Client: The target is Prophage protein, from Bacillota. Every structure and every change in binding discussed here is a model's prediction; none has been observed in an experiment.
Target sequence: MYVNKESVKEKNFLASAKYQNFTEQVDDTGIKADEKGRKIVQAGTVYKKGEKAIGLVFADVDVTYGPQPAAIMVEGYVLEARLPAVVSSEDKATMTGIKFR
Starting nanobody, numbered straight through from its first residue: QVQLQESGGGLVQAGGSLRLSCAASGNISNIVEVGWYRQAPGKERELVASIFELGYTDYADSVKGRFTISRDNAKNTVYLQMNSLKPEDTAVYYCAAEDYDLAIPGGNGDDRFNYWGQGTQVTVSS
The first candidate is L54I/Y56P/P105D. What do the old residues touch, and how does it fare?

Consultant: In CDR2, L54 lies against the target's L14, A15, S16 and A17 and shares a backbone-to-backbone H-bond with A15, while Y56 covers target L79 and R82. P105, in CDR3, only grazes T96 and K99. The candidate is predicted to bind more weakly than the start, which stays the running best. I54 keeps its neighbours but loses the backbone bond, P56 still meets L79 and R82, and D105 gains a salt bridge with target K99. Elsewhere, the binder's E53 loses its salt bridge with K18 and N108 its H-bond to R101. Proline is smaller than tyrosine and has no aromatic ring, which may cost contact, but three swaps came together and none can be singled out.

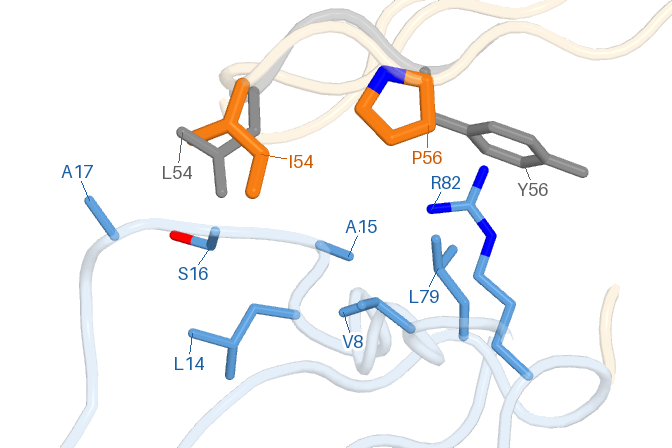
L54I and Y56P near target residues L14, A15, S16, A17, L79 and R82, with the old side chains in gray, the new ones in orange and the target in blue. Here and below, any dashes link polar atoms that lie close in one sampled model; the text goes by what most predictions agree on, which may be fewer bonds.

Client: Next is E53S/L54H, again on the start. L54 sits as you described; what does E53 do?

Consultant: E53, also in CDR2, reaches three target residues in a row: its side chain H-bonds to S16 and to the backbone of A17, and forms a salt bridge with K18. With both swaps, the model predicts much weaker binding. It also can't settle on a trustworthy placement, so there are no new contacts to read. Serine is short and uncharged, so it probably can't replace glutamate here, though L54H may share the blame.

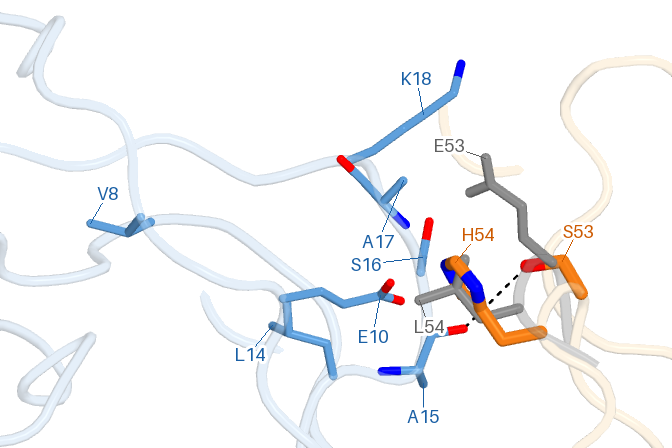
E53S and L54H beside target residues L14, A15, S16, A17 and K18.

Client: Then E53S/D99S, which keeps L54. D99 is in CDR3; is it doing much?

Consultant: Very little: it brushes target Y77. Even so, this candidate is far less likely to bind, by the model, and again no reliable pose emerges. E53S is common to both failures, which fits a need for the acid at 53. That remains an inference, since neither candidate tests the swap alone.

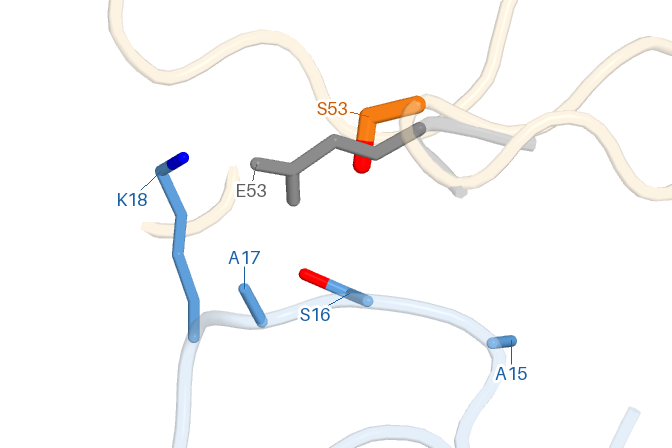
E53S laid onto the earlier design's pose, near target residues A15, S16, A17 and K18.

Client: What about L54G/E98R? It removes the leucine side chain and reverses a charge in CDR3.

Consultant: Before the change, L54 rests on the L14 to A17 stretch of the target, and E98 forms a salt bridge with target R101. The swapped version is predicted to bind much more weakly, without a dependable pose. An arginine at 98 would probably repel R101, but the lost leucine could matter just as much. The start is still the running best.

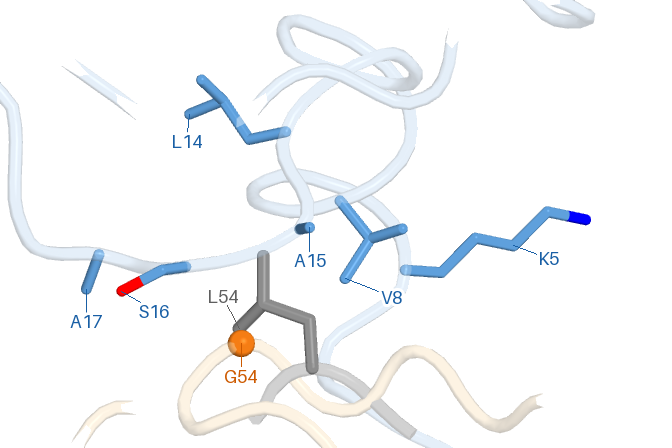
L54G beside target residues L14, A15, S16 and A17.

Client: Now P105R/D110E, both in CDR3. P105 only grazes T96 and K99. Does D110 touch the target?

Consultant: Not steadily, and neither does E110. This pair is predicted to bind more tightly, so both swaps carry forward into a new running best. R105 forms a salt bridge with target E75, a natural pairing of opposite charges and a likely contributor. The loop also shifts its contacts: A103's backbone H-bonds to K99 and I104 meets E75 and Y77, while G107 and N108 lose their H-bonds to R101. D110E was not tested separately, so its share is unknown.

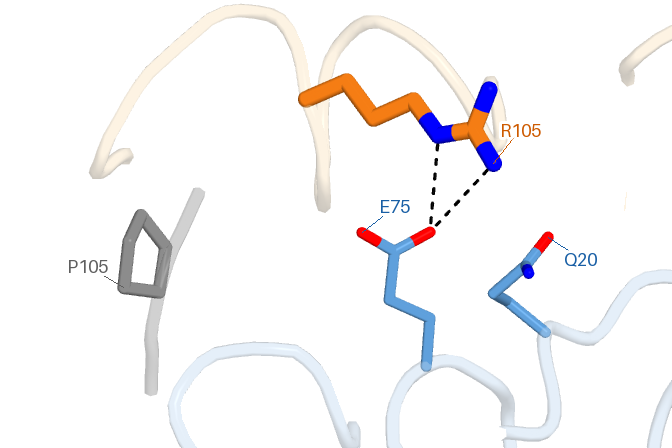
P105R with target residues Q20 and E75, the old binder laid onto the new pose.

Client: On that running best, E98Q is a single swap. What is E98 holding now?

Consultant: It H-bonds to target Y77, lies against it, and keeps its salt bridge with R101. E98Q is less likely to bind, by the model, so E98 stays. Q98 preserves both Y77 contacts but loses the salt bridge, presumably because glutamine has no charge to offer R101. Other contacts move too: N108 regains its H-bond to R101, while E53 loses its salt bridge with K18 and the backbone bonds of L54 and A103 disappear.

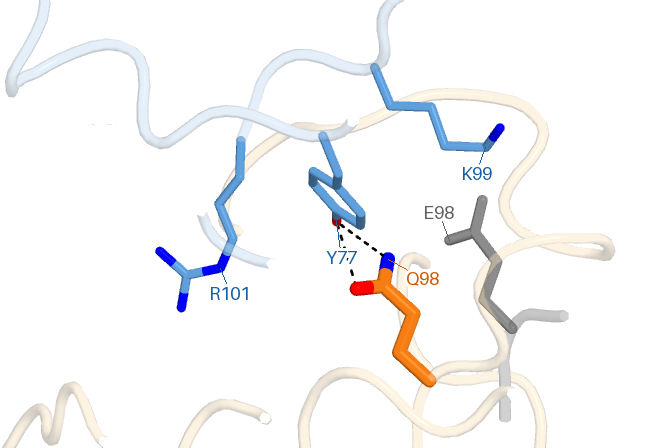
E98Q beside target residues Y77, K99 and R101.

Client: L54K next, alone. L54 still covers L14, A15, S16 and A17 and has its backbone bond with A15. Can a lysine do that job?

Consultant: Only in part. Weaker binding is predicted, and the running best is unchanged. K54 keeps the backbone bond and its contact with L14, A15 and S16, but not A17. The whole pose shifts, and two salt bridges go: E33 with R101 and E53 with K18. A charged side chain is probably a poorer match than leucine for a patch containing leucine and alanines.

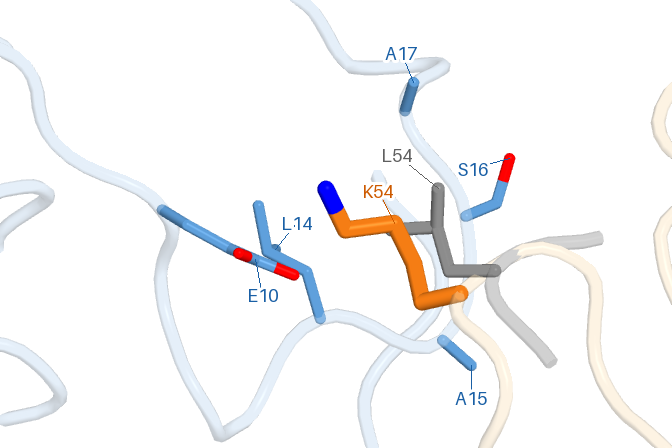
L54K against target residues L14, A15, S16 and A17.

Client: F52G/R105P comes next. I know R105 pairs with target E75; what about F52?

Consultant: F52, in CDR2, lies against target A15, L79 and R101. The double swap is predicted to bind more weakly and is set aside. G52 makes no steady contact, and P105 merely rests on T96. The backbone bonds of L54 and A103 are lost, as is I104's contact with E75. The candidate gives up both an aromatic ring and a charge, either of which could explain the drop.

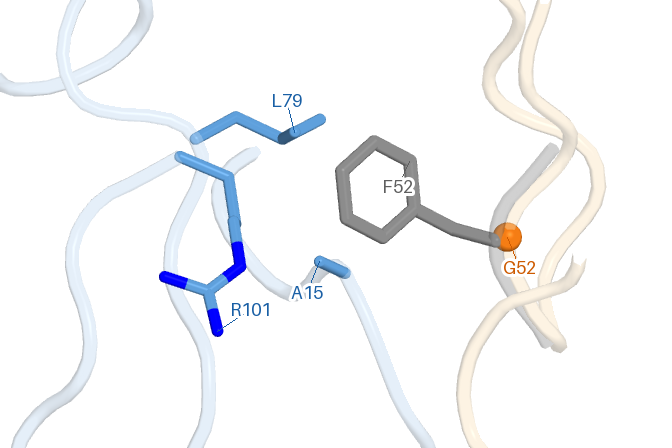
F52G near target residues A15, L79 and R101.

Client: Now a triple, N30L/F52Y/E53D. N30 is in CDR1 and leans on target K18, F52 sits as before, and E53 holds S16, A17 and K18. What is predicted?

Consultant: Tighter binding, so all three swaps carry forward. D53 keeps its H-bonds to S16 and the backbone of A17 but drops the salt bridge with K18. Y52 keeps A15 and gains an H-bond to R101, while L30 hardly meets K18. V32 now touches K18 and G107's backbone bonds to R101, but the backbone bonds of L54 and A103 are lost, along with I104's contact with E75. Aspartate has the same acidic group as glutamate on a shorter chain, which may be why the S16 and A17 contacts survive. Which swap helps is not shown.

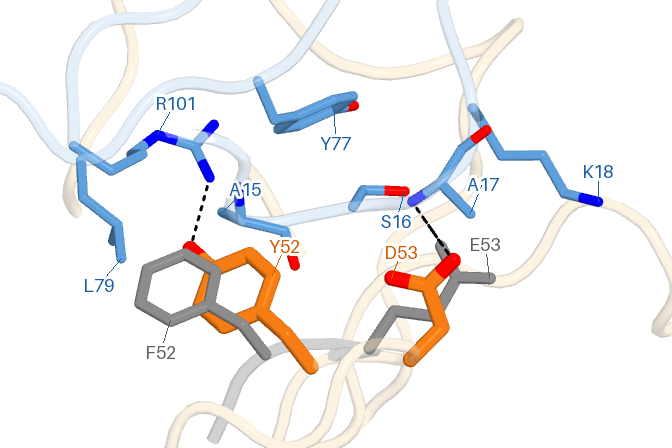
F52Y and E53D with target residues A15, S16, A17, K18, L79 and R101.

Client: D53G then tests position 53 by itself, removing the side chain that H-bonds to S16 and to the backbone of A17. How does it do?

Consultant: By the model, it is far less likely to bind. G53 has only a backbone-to-backbone H-bond with A15. L54 regains its own such bond, Y52 now lies on L79 and A103 on K99, but E33 loses its salt bridge with R101, Y52 its H-bond there, and V32 its contact with K18. The likeliest reason is simple: glycine has no side chain with which to hold S16 and A17. D53 stays.

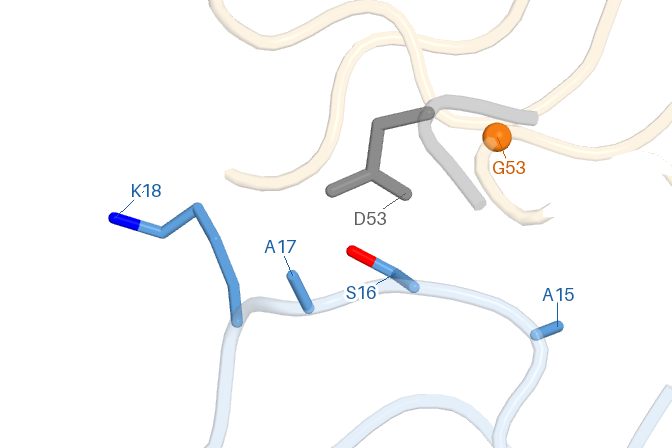
D53G beside target residues A15, S16, A17 and K18.

Client: Y52I/D53E/G107R changes three places. Y52 touches A15 and H-bonds to R101, D53 holds S16 and A17, and G107's backbone H-bonds to R101. The result?

Consultant: Weaker predicted binding, and none of the three is kept. E53 reproduces the side-chain contacts of D53, whereas I52 keeps only A15 and R107 finds no steady partner. Y100 gains contact with S16, but E98 loses its salt bridge with R101, V32 its contact with K18, and L54 its contact with A17. The missing aromatic ring at 52 may contribute, though the swaps can't be separated.

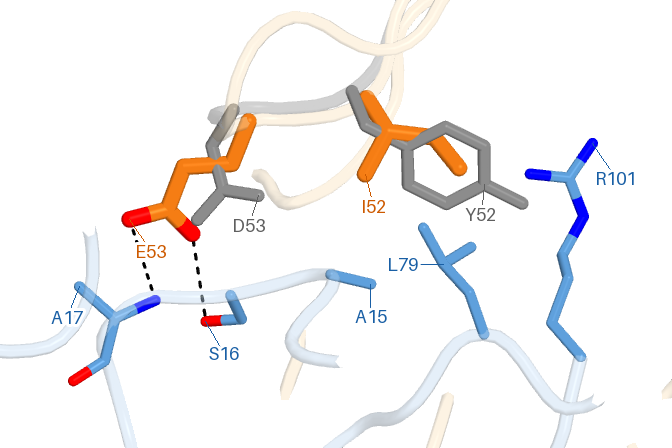
Y52I and D53E near target residues A15, S16, A17, L79 and R101, the old binder laid onto the new pose.

Client: I104L is a small change in CDR3, where I104 lightly meets target K99. Does it matter?

Consultant: Hardly: predicted binding is about the same, and I104 is retained. L104 meets K99 just as lightly. The two side chains are equally greasy and similar in size, so a near tie at such a slight contact is unsurprising.

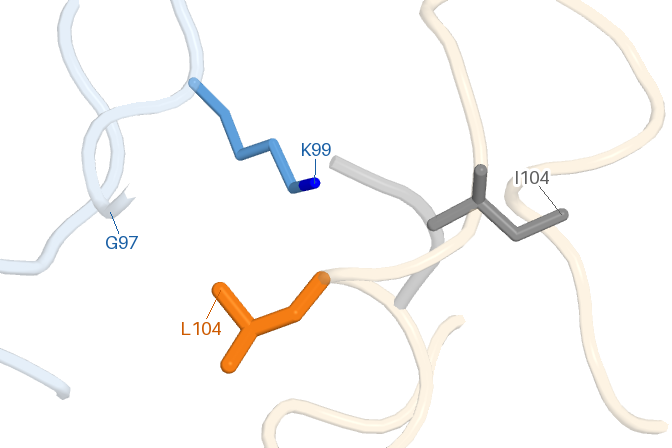
I104L near target residues G97 and K99, the old binder laid onto the new pose.

Client: Then D53N/Y100H/G107L. What does Y100 contribute beforehand?

Consultant: Y100, in CDR3, lies against target K18, Y19 and Y77 and H-bonds to E75. D53 and G107 have the contacts you listed earlier. This candidate is predicted to bind far more weakly, and the model gives no placement worth interpreting. Asparagine lacks aspartate's negative charge, which may hurt, but histidine at 100 and leucine at 107 are equally open to suspicion.

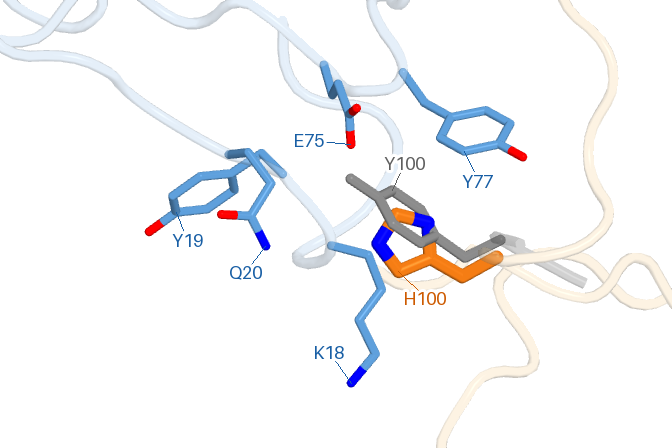
Y100H laid onto the earlier design's pose, with target residues K18, Y19, E75 and Y77.

Client: Y52F restores the original residue at 52, giving up the H-bond to R101 but leaving L30 and D53 in place. Which way does that go?

Consultant: It is more likely to bind, by the model, and F52 joins the running best. The ring now lies against A15, Y77 and R101, and E98 adds a salt bridge with K99, while G107's backbone bond to R101 is lost. Here a single swap isolates the effect: phenylalanine is favored over tyrosine in this background, perhaps because its greasier ring suits packing better than H-bonding.

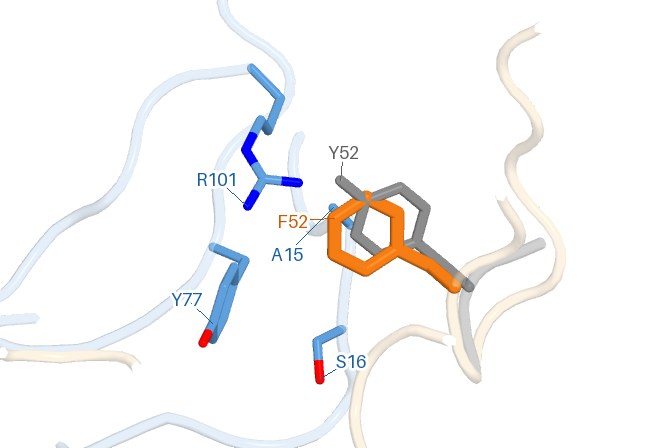
Y52F with target residues A15, S16, Y77 and R101.

Client: D53K reverses the charge at 53, where the aspartate H-bonds to S16 and to the backbone of A17. What happens?

Consultant: Predicted binding falls sharply, with no reliable pose to inspect. Lysine can't offer the acid's negative charge, and it would probably be repelled by target K18 nearby. D53 remains.

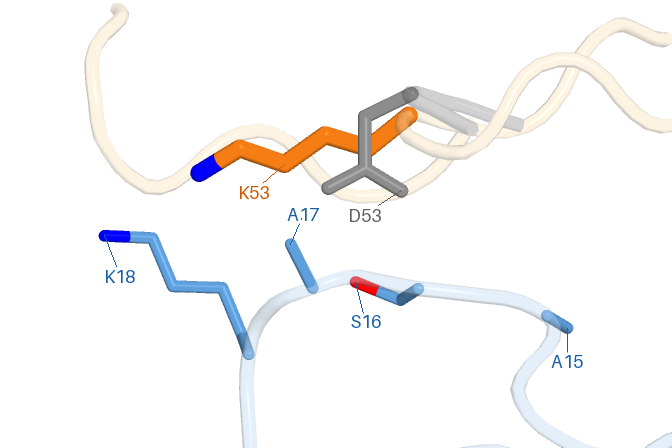
D53K laid onto the earlier design's pose, near target residues A15, S16, A17 and K18.

Client: F52Y/Y56M next. F52 covers A15, Y77 and R101; Y56 still covers L79 and R82. Does the pair hold up?

Consultant: No, it is predicted to bind more weakly than the running best. Y52 returns to touching A15 and H-bonding to R101, M56 keeps L79 but not R82, and E98 loses its salt bridge with K99. F52Y alone would simply recreate the previous running best, already predicted to be weaker, so it may account for the drop. Y56M's own effect stays unknown.

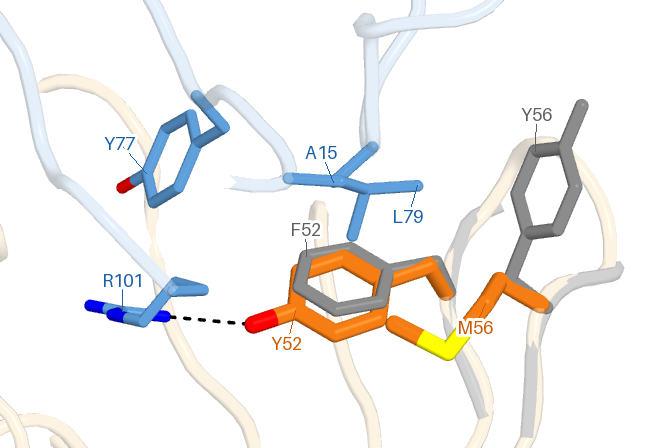
F52Y and Y56M near target residues A15, Y77, L79 and R101, the old binder laid onto the new pose.

Client: And F52Q alone, putting a polar chain where the ring meets A15, Y77 and R101?

Consultant: The model makes it less likely to bind, so F52 is kept. Q52 touches only A15. I104 gains contact with K99, but E98 loses its salt bridge there and N108 its H-bond to the backbone of F100. Glutamine has no ring to spread over Y77 and R101, which probably explains much of the loss.

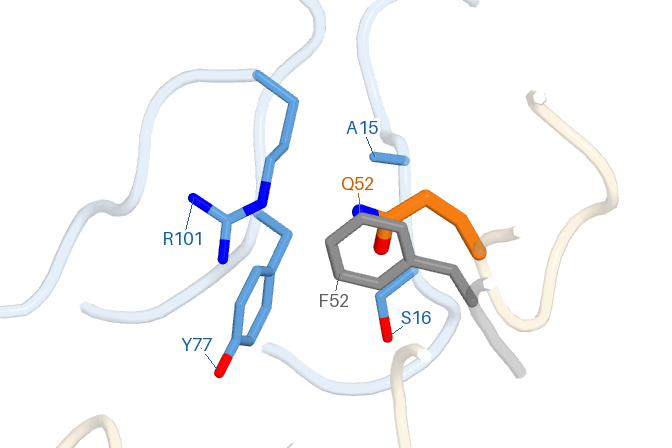
F52Q beside target residues A15, S16, Y77 and R101.

Client: L30F/D53N/N108T touches three loops. L30 scarcely meets K18 and D53 holds S16 and A17. What does N108 do?

Consultant: Its side chain H-bonds to target R101 and to the backbone of F100. The triple swap is predicted to bind far more weakly, again without a usable pose. D53N also appears in the earlier triple that fell sharply, so losing the negative charge at 53 is a plausible cause, not a proven one.

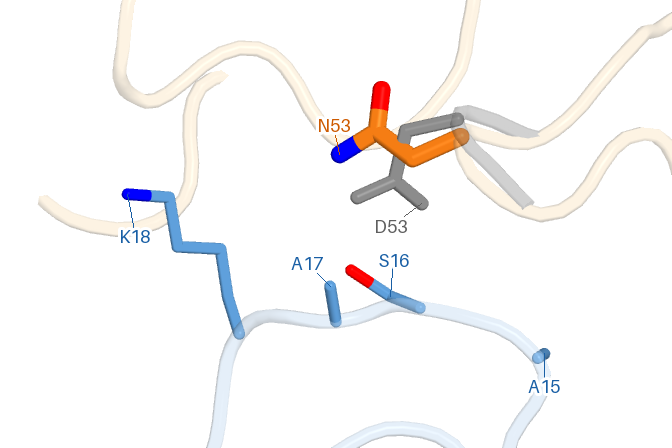
D53N laid onto the earlier design's pose, with target residues A15, S16, A17 and K18.

Client: Y100F/N108V removes polar groups from two CDR3 residues, Y100 with its H-bond to E75 and N108 with its bonds to F100 and R101. The outcome?

Consultant: Weaker binding is predicted, and neither swap is adopted. F100 still lies against K18, Y19 and Y77 but can't H-bond to E75, having no hydroxyl. V108 makes no steady contact, and E98 loses its salt bridge with K99. The two losses can't be weighed separately.

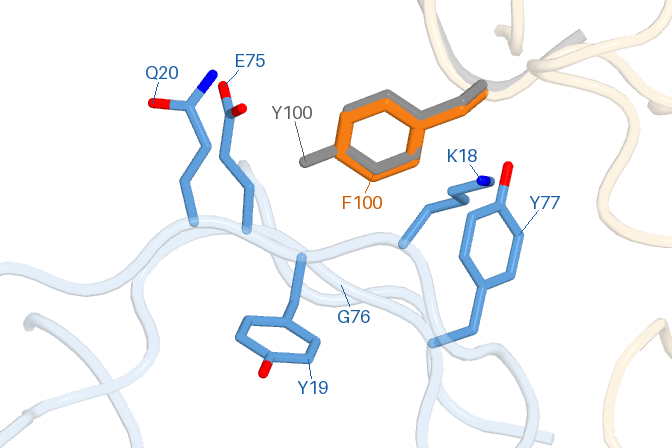
Y100F near target residues K18, Y19, E75 and Y77.

Client: So which design ends up best overall?

Consultant: The one carrying N30L, E53D, P105R and D110E, with F52 as in the start. It is predicted to bind far more tightly than the start.
Final nanobody: QVQLQESGGGLVQAGGSLRLSCAASGNISLIVEVGWYRQAPGKERELVASIFDLGYTDYADSVKGRFTISRDNAKNTVYLQMNSLKPEDTAVYYCAAEDYDLAIRGGNGEDRFNYWGQGTQVTVSS

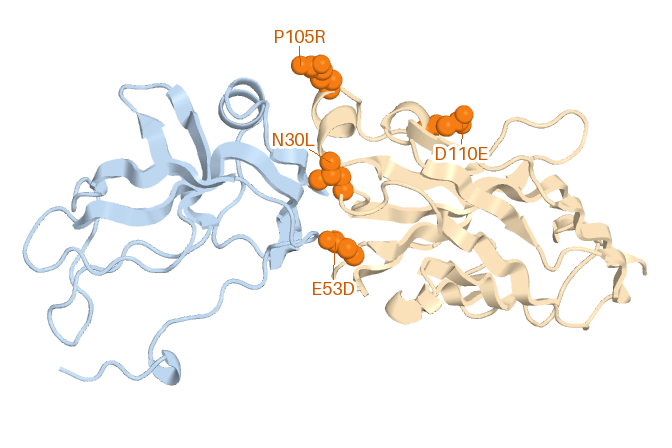
The whole final complex, target in pale blue and binder in pale orange, with the side chains that differ from the start as orange spheres.

Client: What does this target want from a binder, then?

Consultant: The predictions favor an acid at 53, to hold S16 and the backbone of A17. Glycine and lysine each fail badly there alone, and serine and asparagine appear only in candidates that fall sharply. Whether aspartate truly beats glutamate is unsettled.

At 52 they favor an aromatic ring, phenylalanine over tyrosine in the later background; glutamine alone is weaker, and glycine and isoleucine fall in combinations. Leucine suits 54, against L14 to A17. Lysine alone is weaker, while isoleucine, histidine and glycine were tried only alongside other swaps.

The target's K99 and R101 call for negative charge, which E98 supplies. Losing that charge weakens predicted binding, and a positive residue there looks risky. Across from E75, arginine at 105 looks useful, though it arrived with D110E.

Keeping Y56, Y100, G107 and N108 is the cautious choice, since every candidate that changes them is predicted to be weaker, but always with other swaps involved. Position 104 accepts isoleucine or leucine about equally, and the benefit of L30 is unproven. E33, which pairs with R101, was never varied, so its importance is only suggested by its contacts.